The target is a terminase, or possibly a single domain of one, and the starting design is a 68-residue minibinder.

Target sequence: MSQPSSPDYTPREYFRSYHARDKRWACIVAHRRAGKTVATVFDLLTCALGTKKANARYAYIAPYYSQAKAVAWDYLKRFSAPVAAKVIESELSVELFNGSRVRLFGADNPDALRGIYLDGVVLDEYGDQRPTVWGEIIRPLLTDRKGWATFIGTP

Starting design: MDKKFTEEEKKIIEKAEELLEEYKKFKGTEKDDEIFDEMMKLLRDNVDSIELWYVLIKYIAEILKLRR

Predicted starting complex, target first:
């Protein structure tokens, strides 16, 4: 992997082999094990703040909805608070002042992803997710917006 | 949390303060987006420090409020 990413992440080639041909896809192995989920959510939030796209939509997807809620939701709410226009508890969604939305999902509930579009997605613990969720459900959501995907896993 | 910032982190915060003041002078001009992009770069370069990132996002929030 020679593709640059955020300066605070050093890309590694642990899980990227089937996506290496698309510049929109990047695989990142967390540099700090204990904080990788939090750091990934912050990177996603940073992308959502900086985008020039109108009404941009971003997702963080854990293997399970309950895991995304337990681990990431309080951090997303707390750290987005200075820039949040709306917080939607029932959807685990935050709309930022620039119109971007960041929403948490579980790969165990793929029907929740039906009918949305995405400008970017992070698949956390991707090795614990079924590849068909990515290939059949998530990837098509990125097509219209030419969105990006980041895959996170342990070696 | 009452973390004291390193001298390097303090310089980053000072840069963010300078960018916000520059933004106030040039908002609505051709420099507007350039200053915002520089502030966003500062945020991106520091996502590994939760405490510093949170301070920097407050400067982003001020710029976004001024754009409204």
């Amino acid at each position: 992997m020679s593709q640059p990413s955020s300066p605070d992440y050093t890309p590694r080639e642990y899980f990227r082999s089937y996506h290496a041909r698309d510049k929109r896809w990047a695989c990142i192995v967390a540099h700090r094990r204990a904080g990788k989920t939090v750091a990934t959510v912050f990177d996603l939030l940073t992308c959502a703040l900086g985008t020039k796209k109108a009404n941009a939509r971003y997702a963080y997807i854990a293997p399970y909805y309950s895991q995304a809620k337990a681990v990431a939701w309080d951090y997303l709410k707390r750290f987005s608070a200075p820039v949040a226009a709306k917080v939607i508890e029932s959807e685990l969604s935050v709309e930022l002042f620039n119109g971007s939305r960041v929403r948490l999902f579980g790969a165990d509930n793929p029907d929740a992803l039906r009918g949305i579009y995405l400008d970017g997605v992070v698949l956390d613990e991707y090795g614990d997710q079924r590849p068909t969720v990515w290939g059949e459900i998530i990837r098509p959501l990125l097509t219209d917006r030419k969105g990006w995907a980041t895959f996170i896993g342990t070696p | 949390m009452d973390k004291k910032f390193t001298e390097e982190e303090k310089k980053i915060i000072e840069k963010a303060e300078e960018l916000l003041e520059e933004y106030k002078k040039f908002k609505g001009t051709e420099k507007d987006d350039e200053i915002f992009d520089e502030m966003m770069k500062l945020l991106r370069d520091n996502v590994d420090s939760i405490e510093l990132w949170y301070v920097l996002i407050k400067y982003i929030a001020e710029i976004l409020k001024l754009r409204r």

All the structures and binding effects described here are computed, and none has been measured.

The binder meets the target with its second and third helices. From helix 2, M40 lies across target T46, L49 and G50, L43 and R44 rest against target T46, and D37 forms a salt bridge with target K52. From helix 3, W53 covers target F42, L45 and F79 and hydrogen-bonds to target T46, while I50 meets target V38, F42 and F79. The rest of that helix, from Y54 to K65, runs along a largely nonpolar strip formed by target L49, F79, P82, V83 and F97.

Each round mutates the working design, meaning the best one so far, and is compared with it.

## Round 1: L43E/V47E

What happens when L43E/V47E puts two acids near the end of helix 2? The pair is predicted to weaken binding. Binder E43 stays against target T46, as the leucine did, and adds a hydrogen bond to it. In the following loop, V47 only grazed that threonine, whereas E47 forms a salt bridge with target R24. These polar contacts may not repay the cost of taking charged groups out of water. Neither mutation is kept.

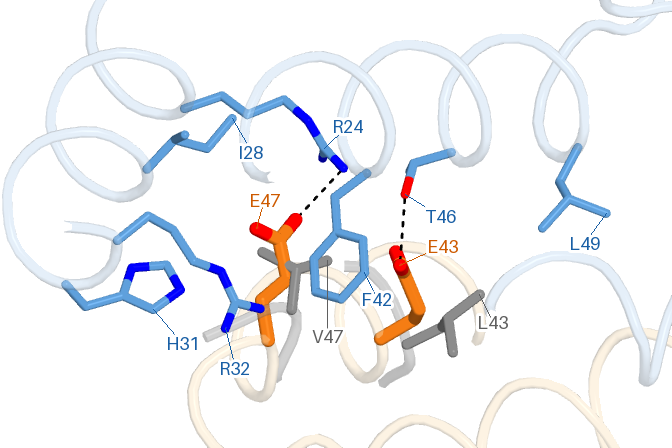
L43E/V47E near target R24, F42 and T46, with old side chains in gray, new ones in orange and target residues in blue. Each close-up shows one of several predicted models, with close polar atoms joined by dashes; some don't hold up in repeat predictions, and the text doesn't count them.

## Round 2: R44G

What does R44G, which removes a whole side chain, do? The variant ranks about level with the working design. Binder R44 rested against target T46, which glycine hardly reaches, but the binder repositions and its V47 settles against target F42. The new contact may offset the lost one. The starting design stays in place.

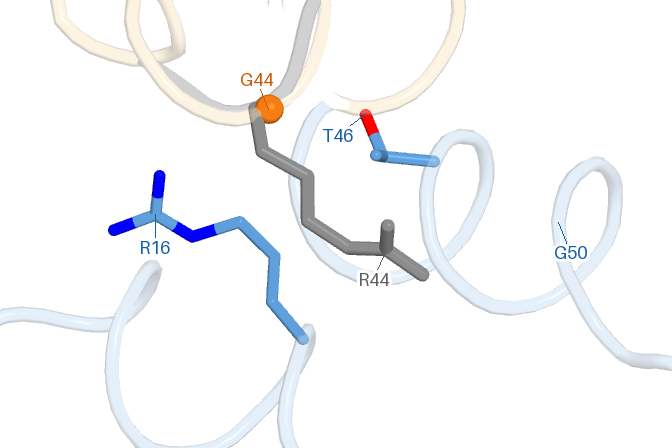
R44G with target R16, T46 and G50.

## Round 3: I50S

How does the small, polar serine of I50S fare in helix 3? Predicted binding is essentially unchanged. Binder I50 touched target V38, F42 and F79; serine keeps only F42, and the binder sits somewhat differently. The isoleucine's wider reach seems to add little. The mutation is not adopted.

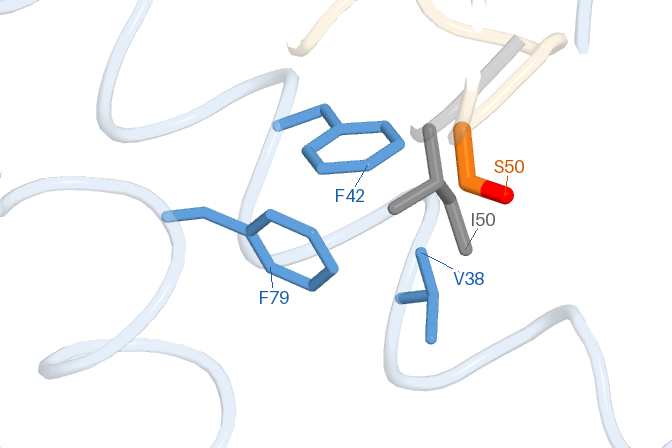
I50S beside target V38, F42 and F79.

## Round 4: D48T

What comes of D48T, in the loop between helices 2 and 3? It is predicted to stabilize the complex. Binder D48 had no lasting contact with the target, and threonine only brushes target C27. However, the binder moves, and its Y54 now leans on target R78 and hydrogen-bonds to that residue's backbone. The benefit is probably indirect, with the uncharged, branched residue letting helix 3 seat differently. D48T enters the working design.

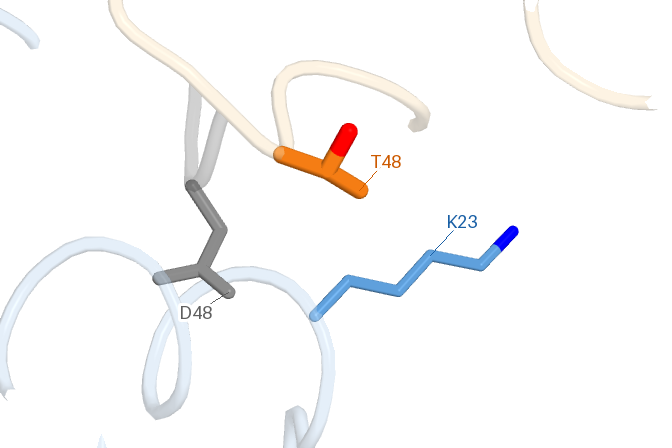
D48T near target K23, with the old binder superimposed on the new pose.

## Round 5: L43F

How does the aromatic ring of L43F compare with leucine? This variant ranks lower. Both binder side chains lie against target T46, so the contacts do not explain the difference. A larger, more rigid group may simply fit the space less well. Leucine stays.

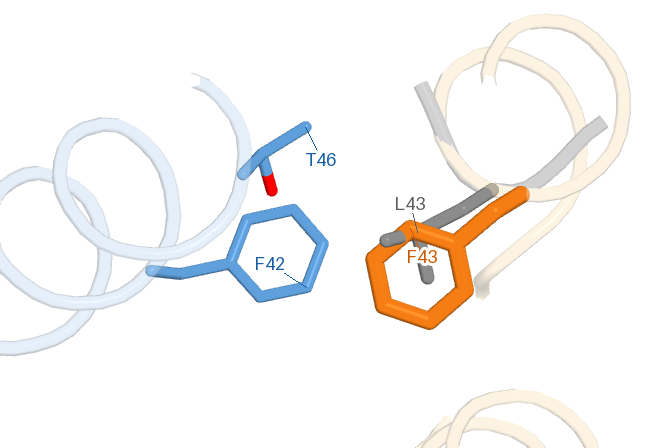
L43F next to target F42 and T46.

## Round 6: M40F/Y54H

What follows when M40F/Y54H alters both contacting helices? The pair is predicted to destabilize the complex severely. Binder M40 lay over target T46, L49 and G50, while Y54 met target R78, F79 and P82 and bonded to the R78 backbone. The variant cannot be placed reliably, so its contacts are unknown. A stiff ring may crowd position 40, or histidine may be too short and polar at 54. Both are dropped.

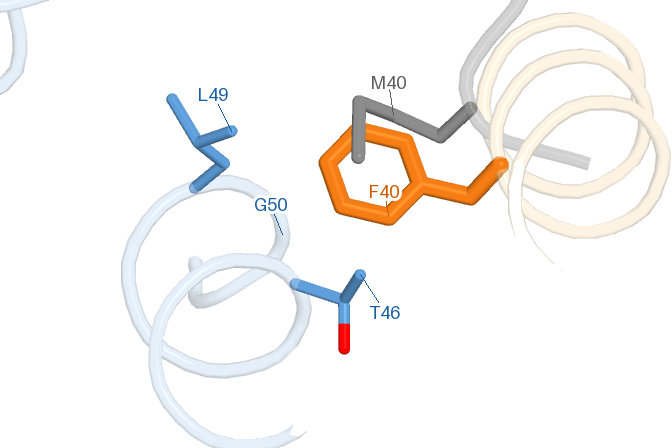
M40F with target T46, L49 and G50.

## Round 7: L43S

And what of a small side chain at 43, through L43S? The variant is expected to be a weaker binder. Serine loses the contact that binder L43 made with target T46 and finds no other. With phenylalanine and the glutamate-containing pair also ranking lower, a medium-sized aliphatic residue seems to suit this spot. The working design keeps L43.

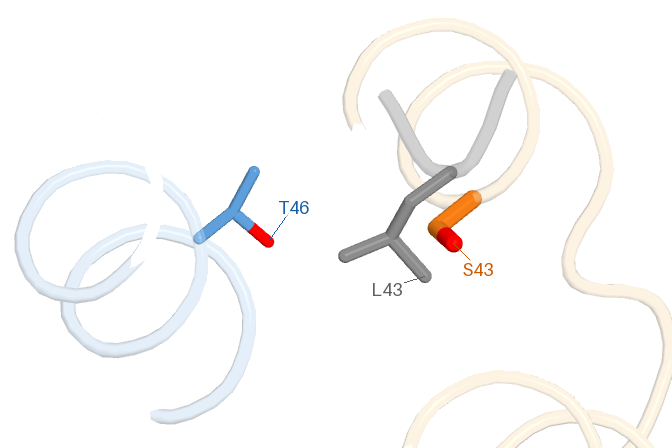
L43S opposite target T46.

## Round 8: F36I/D37F

How do the neighbouring mutations F36I/D37F affect the complex? They are predicted to weaken binding greatly. Binder F36 skimmed target L49, G50 and K52, and D37 paired with that lysine's positive charge. No dependable arrangement emerges for the variant. Phenylalanine cannot form the salt bridge, which is a plausible cause, but the change at 36 could matter as well. The pair is discarded.

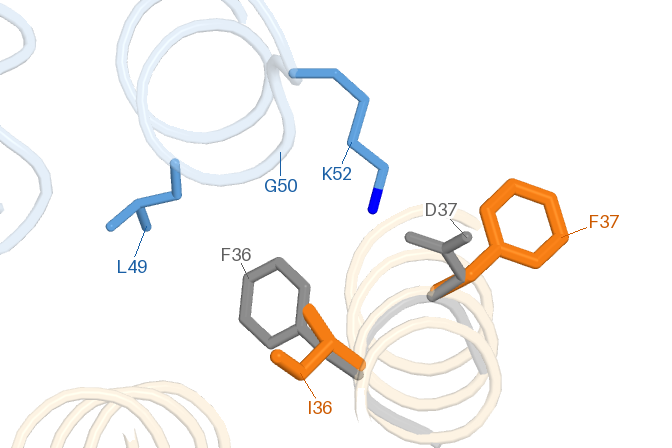
F36I/D37F near target L49, G50 and K52, with the variant overlaid on the earlier design's pose.

## Round 9: F36Y/A61T

What is the effect of F36Y/A61T, which adds a hydroxyl to each contacting helix? The variant ranks far lower. Binder F36 only skimmed target L49, G50 and K52, and A61 lightly touched target P82 and V83. Now the binder is displaced, with Y36 hydrogen-bonded to the backbone of target L49 and T61 to that of target P82. The added bulk may disturb a close fit, and new hydrogen bonds need not make up for that. Neither mutation goes forward.

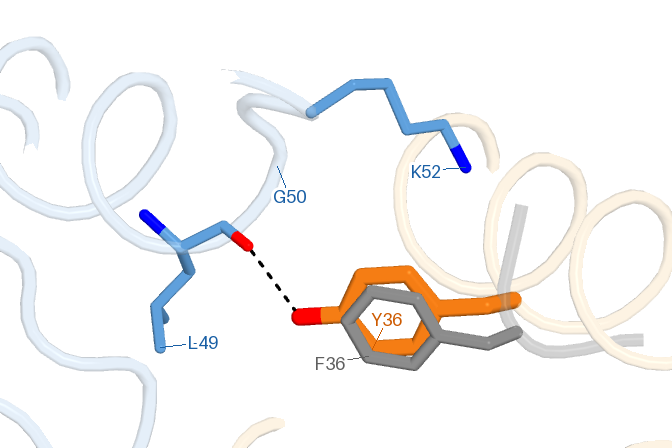
F36Y beside target L49, G50 and K52.

## Round 10: F36P/Y54F

Where does F36P/Y54F leave the design? It is expected to be a weaker binder. Proline gives up the light contacts of binder F36 and tends to distort helices. Binder F54 still lies against target R78 and F79, but lacks the tyrosine's bond to the R78 backbone and its contact with target P82. Either mutation could account for the decline, and neither is retained.

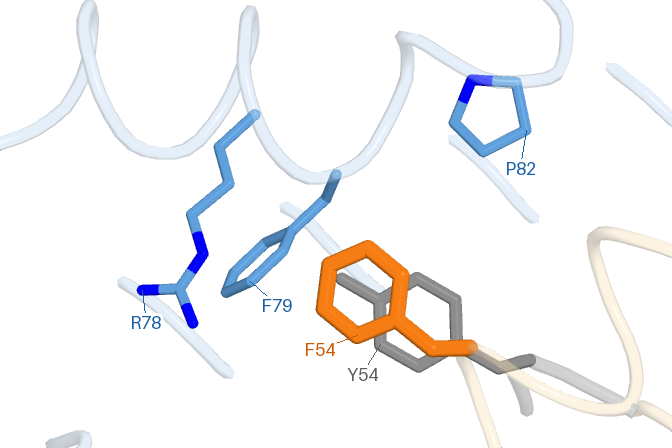
Y54F with target R78, F79 and P82.

## Round 11: I50N/K58T

What do the two polar substitutions I50N/K58T do in helix 3? Together they are predicted to strengthen binding. Binder I50, by now against target H31 and F79, gives way to an asparagine that keeps only F79. K58 rested on target P82, which threonine only grazes. The binder also changes position, which may matter, since these reduced contacts do not explain the gain. Both join the working design, though their separate contributions are unknown.

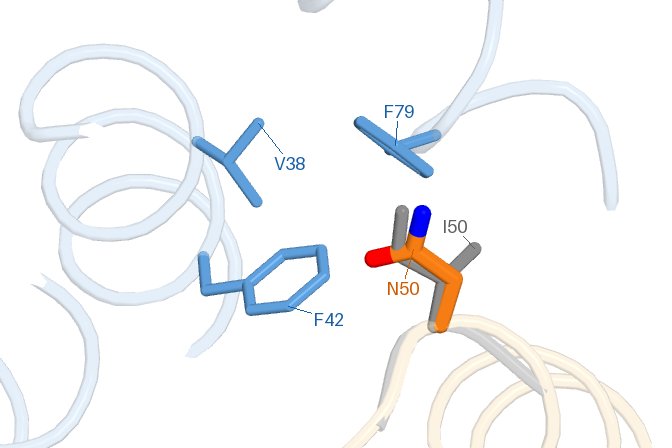
I50N near target V38, F42 and F79, with the old binder superimposed on the new pose.

## Round 12: I57F/R67K

How does I57F/R67K, further along helix 3, compare? It ranks far lower. Binder I57 sat among target L49, P82 and V83, while R67 lay near the similarly charged target K52. The variant has no trustworthy placement. Since lysine preserves the charge at 67, the likelier problem is a ring too large for the space at 57, although that mutation is not tested alone. Both are set aside.

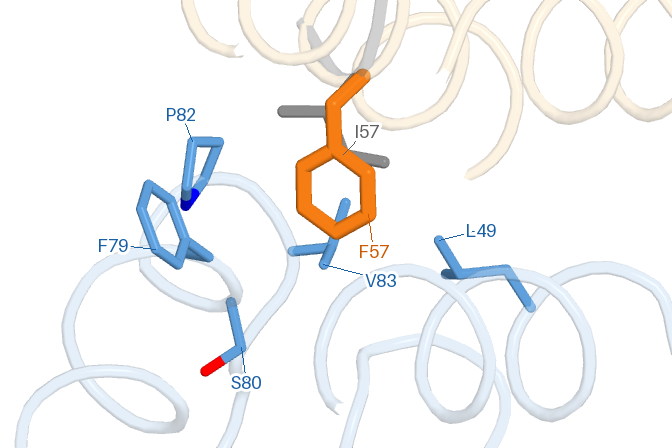
I57F among target L49, F79, P82 and V83, with the variant overlaid on the earlier design's pose.

## Round 13: M40T/W53E

What results from M40T/W53E at the middle of the interface? A large destabilization of the complex is predicted. Binder M40 covered target T46, L49 and G50; W53 covered target F42, L45 and F79 and was by now hydrogen-bonded to the F79 backbone. The variant's position is too uncertain to assign contacts. A charge facing this oily patch is probably costly, and the small, polar threonine may add to the loss. The working design is unchanged.

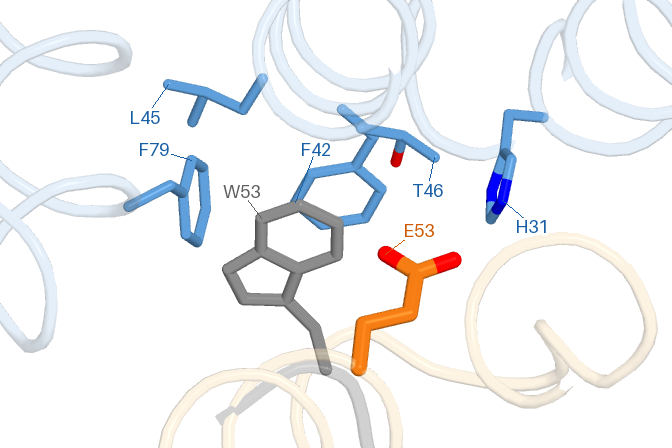
W53E facing target F42, L45, T46 and F79, with the variant overlaid on the earlier design's pose.

## Round 14: Y54N/A61V

What about Y54N/A61V, which shrinks one side chain and enlarges another? This is expected to be a much weaker binder. Binder Y54 spanned target R78, F79 and P82 and bonded to the R78 backbone, while A61 just reached target P82 and V83. Again, no reliable complex is modelled. Losing the ring could strip away contact, and valine, shaped like the threonine of round 9, could crowd position 61. Neither is kept.

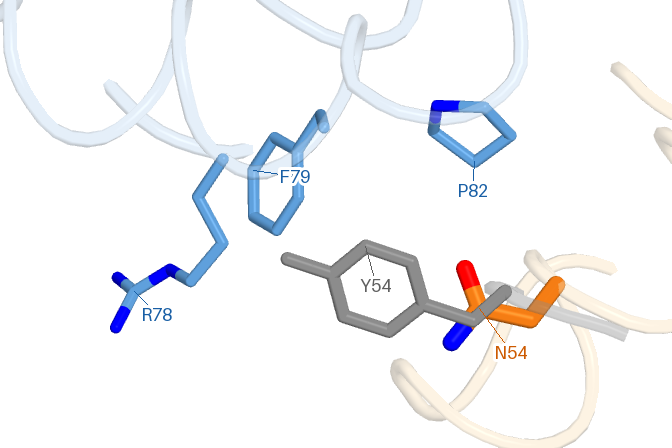
Y54N beside target R78, F79 and P82.

## Round 15: M40I/W53F

How do the smaller nonpolar residues of M40I/W53F fare? The pair is predicted to stabilize the complex. Binder I40 keeps methionine's contacts with target L49 and G50 but not T46. F53 covers target F42, L45 and F79 as tryptophan did, without the hydrogen bond.

Elsewhere, binder T58 and A61 close in on target P82, and L64 on target V83. Binder Y54 loses its contact and bond with target R78, and I57 leaves target L49. Slimmer central side chains may let the far end of helix 3 lie closer, though neither can be credited alone. Both enter the working design.

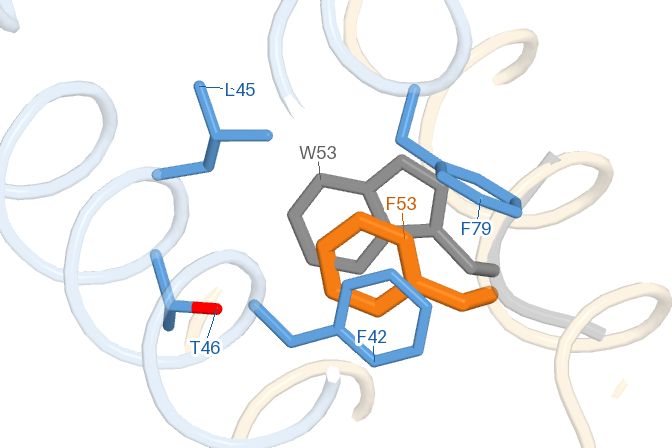
W53F against target F42, L45, T46 and F79, with the old binder superimposed on the new pose.

## Round 16: K3E/N50S

What does K3E/N50S, a charge reversal paired with a smaller polar residue, do? Predicted binding stays about the same. Binder position 3 makes no persistent target contact with either charge. Although the binder moves, S50 touches target F42 and F79 just as N50 now does, consistent with a tolerant position. The mutations are not carried forward.

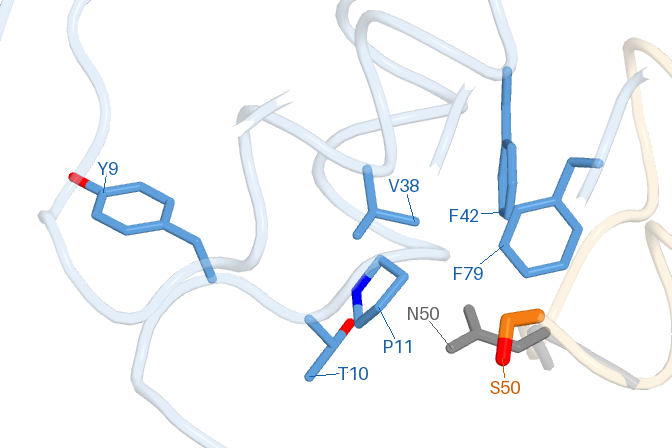
N50S near target V38, F42 and F79.

## What the predictions favor

The best design overall comes from round 15 and carries M40I/D48T/I50N/W53F/K58T. It ranks far higher than the start, and its interface is modelled with confidence.

Final design: MDKKFTEEEKKIIEKAEELLEEYKKFKGTEKDDEIFDEMIKLLRDNVTSNELFYVLITYIAEILKLRR

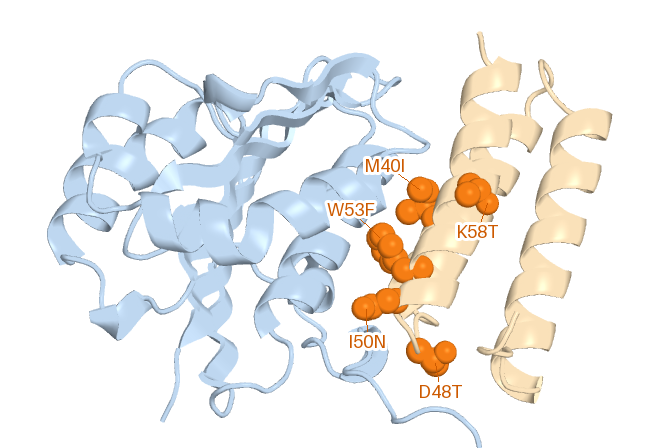
The whole final complex, with the target in pale blue, the binder in pale orange and side chains that differ from the start as orange spheres.

The predictions favor a nonpolar core of well-fitted side chains: an aromatic residue at binder 53 over target F42, L45 and F79, an aliphatic one at 40 against target L49 and G50, and leucine at 43 beside target T46. Along helix 3, they favor keeping Y54 on target F79 and P82, I57 on target P82 and V83, and a small A61 against target P82. Binder I60 and L64 complete the strip, but were never varied.

At the edges, binder F36 meets target L49, and D33 and D37 form salt bridges with target K52. Threonine is preferred to aspartate at binder 48, position 50 accepts small polar residues, and 44 appears forgiving.

The predictions argue against a charge at binder 53, larger rings at 40 or 57, branched residues at 61, and replacing F36, D37 or Y54, although all these warnings come from paired mutations. They also caution against trading nonpolar fit for extra hydrogen bonds, since close shape matching seems to count for more on this surface.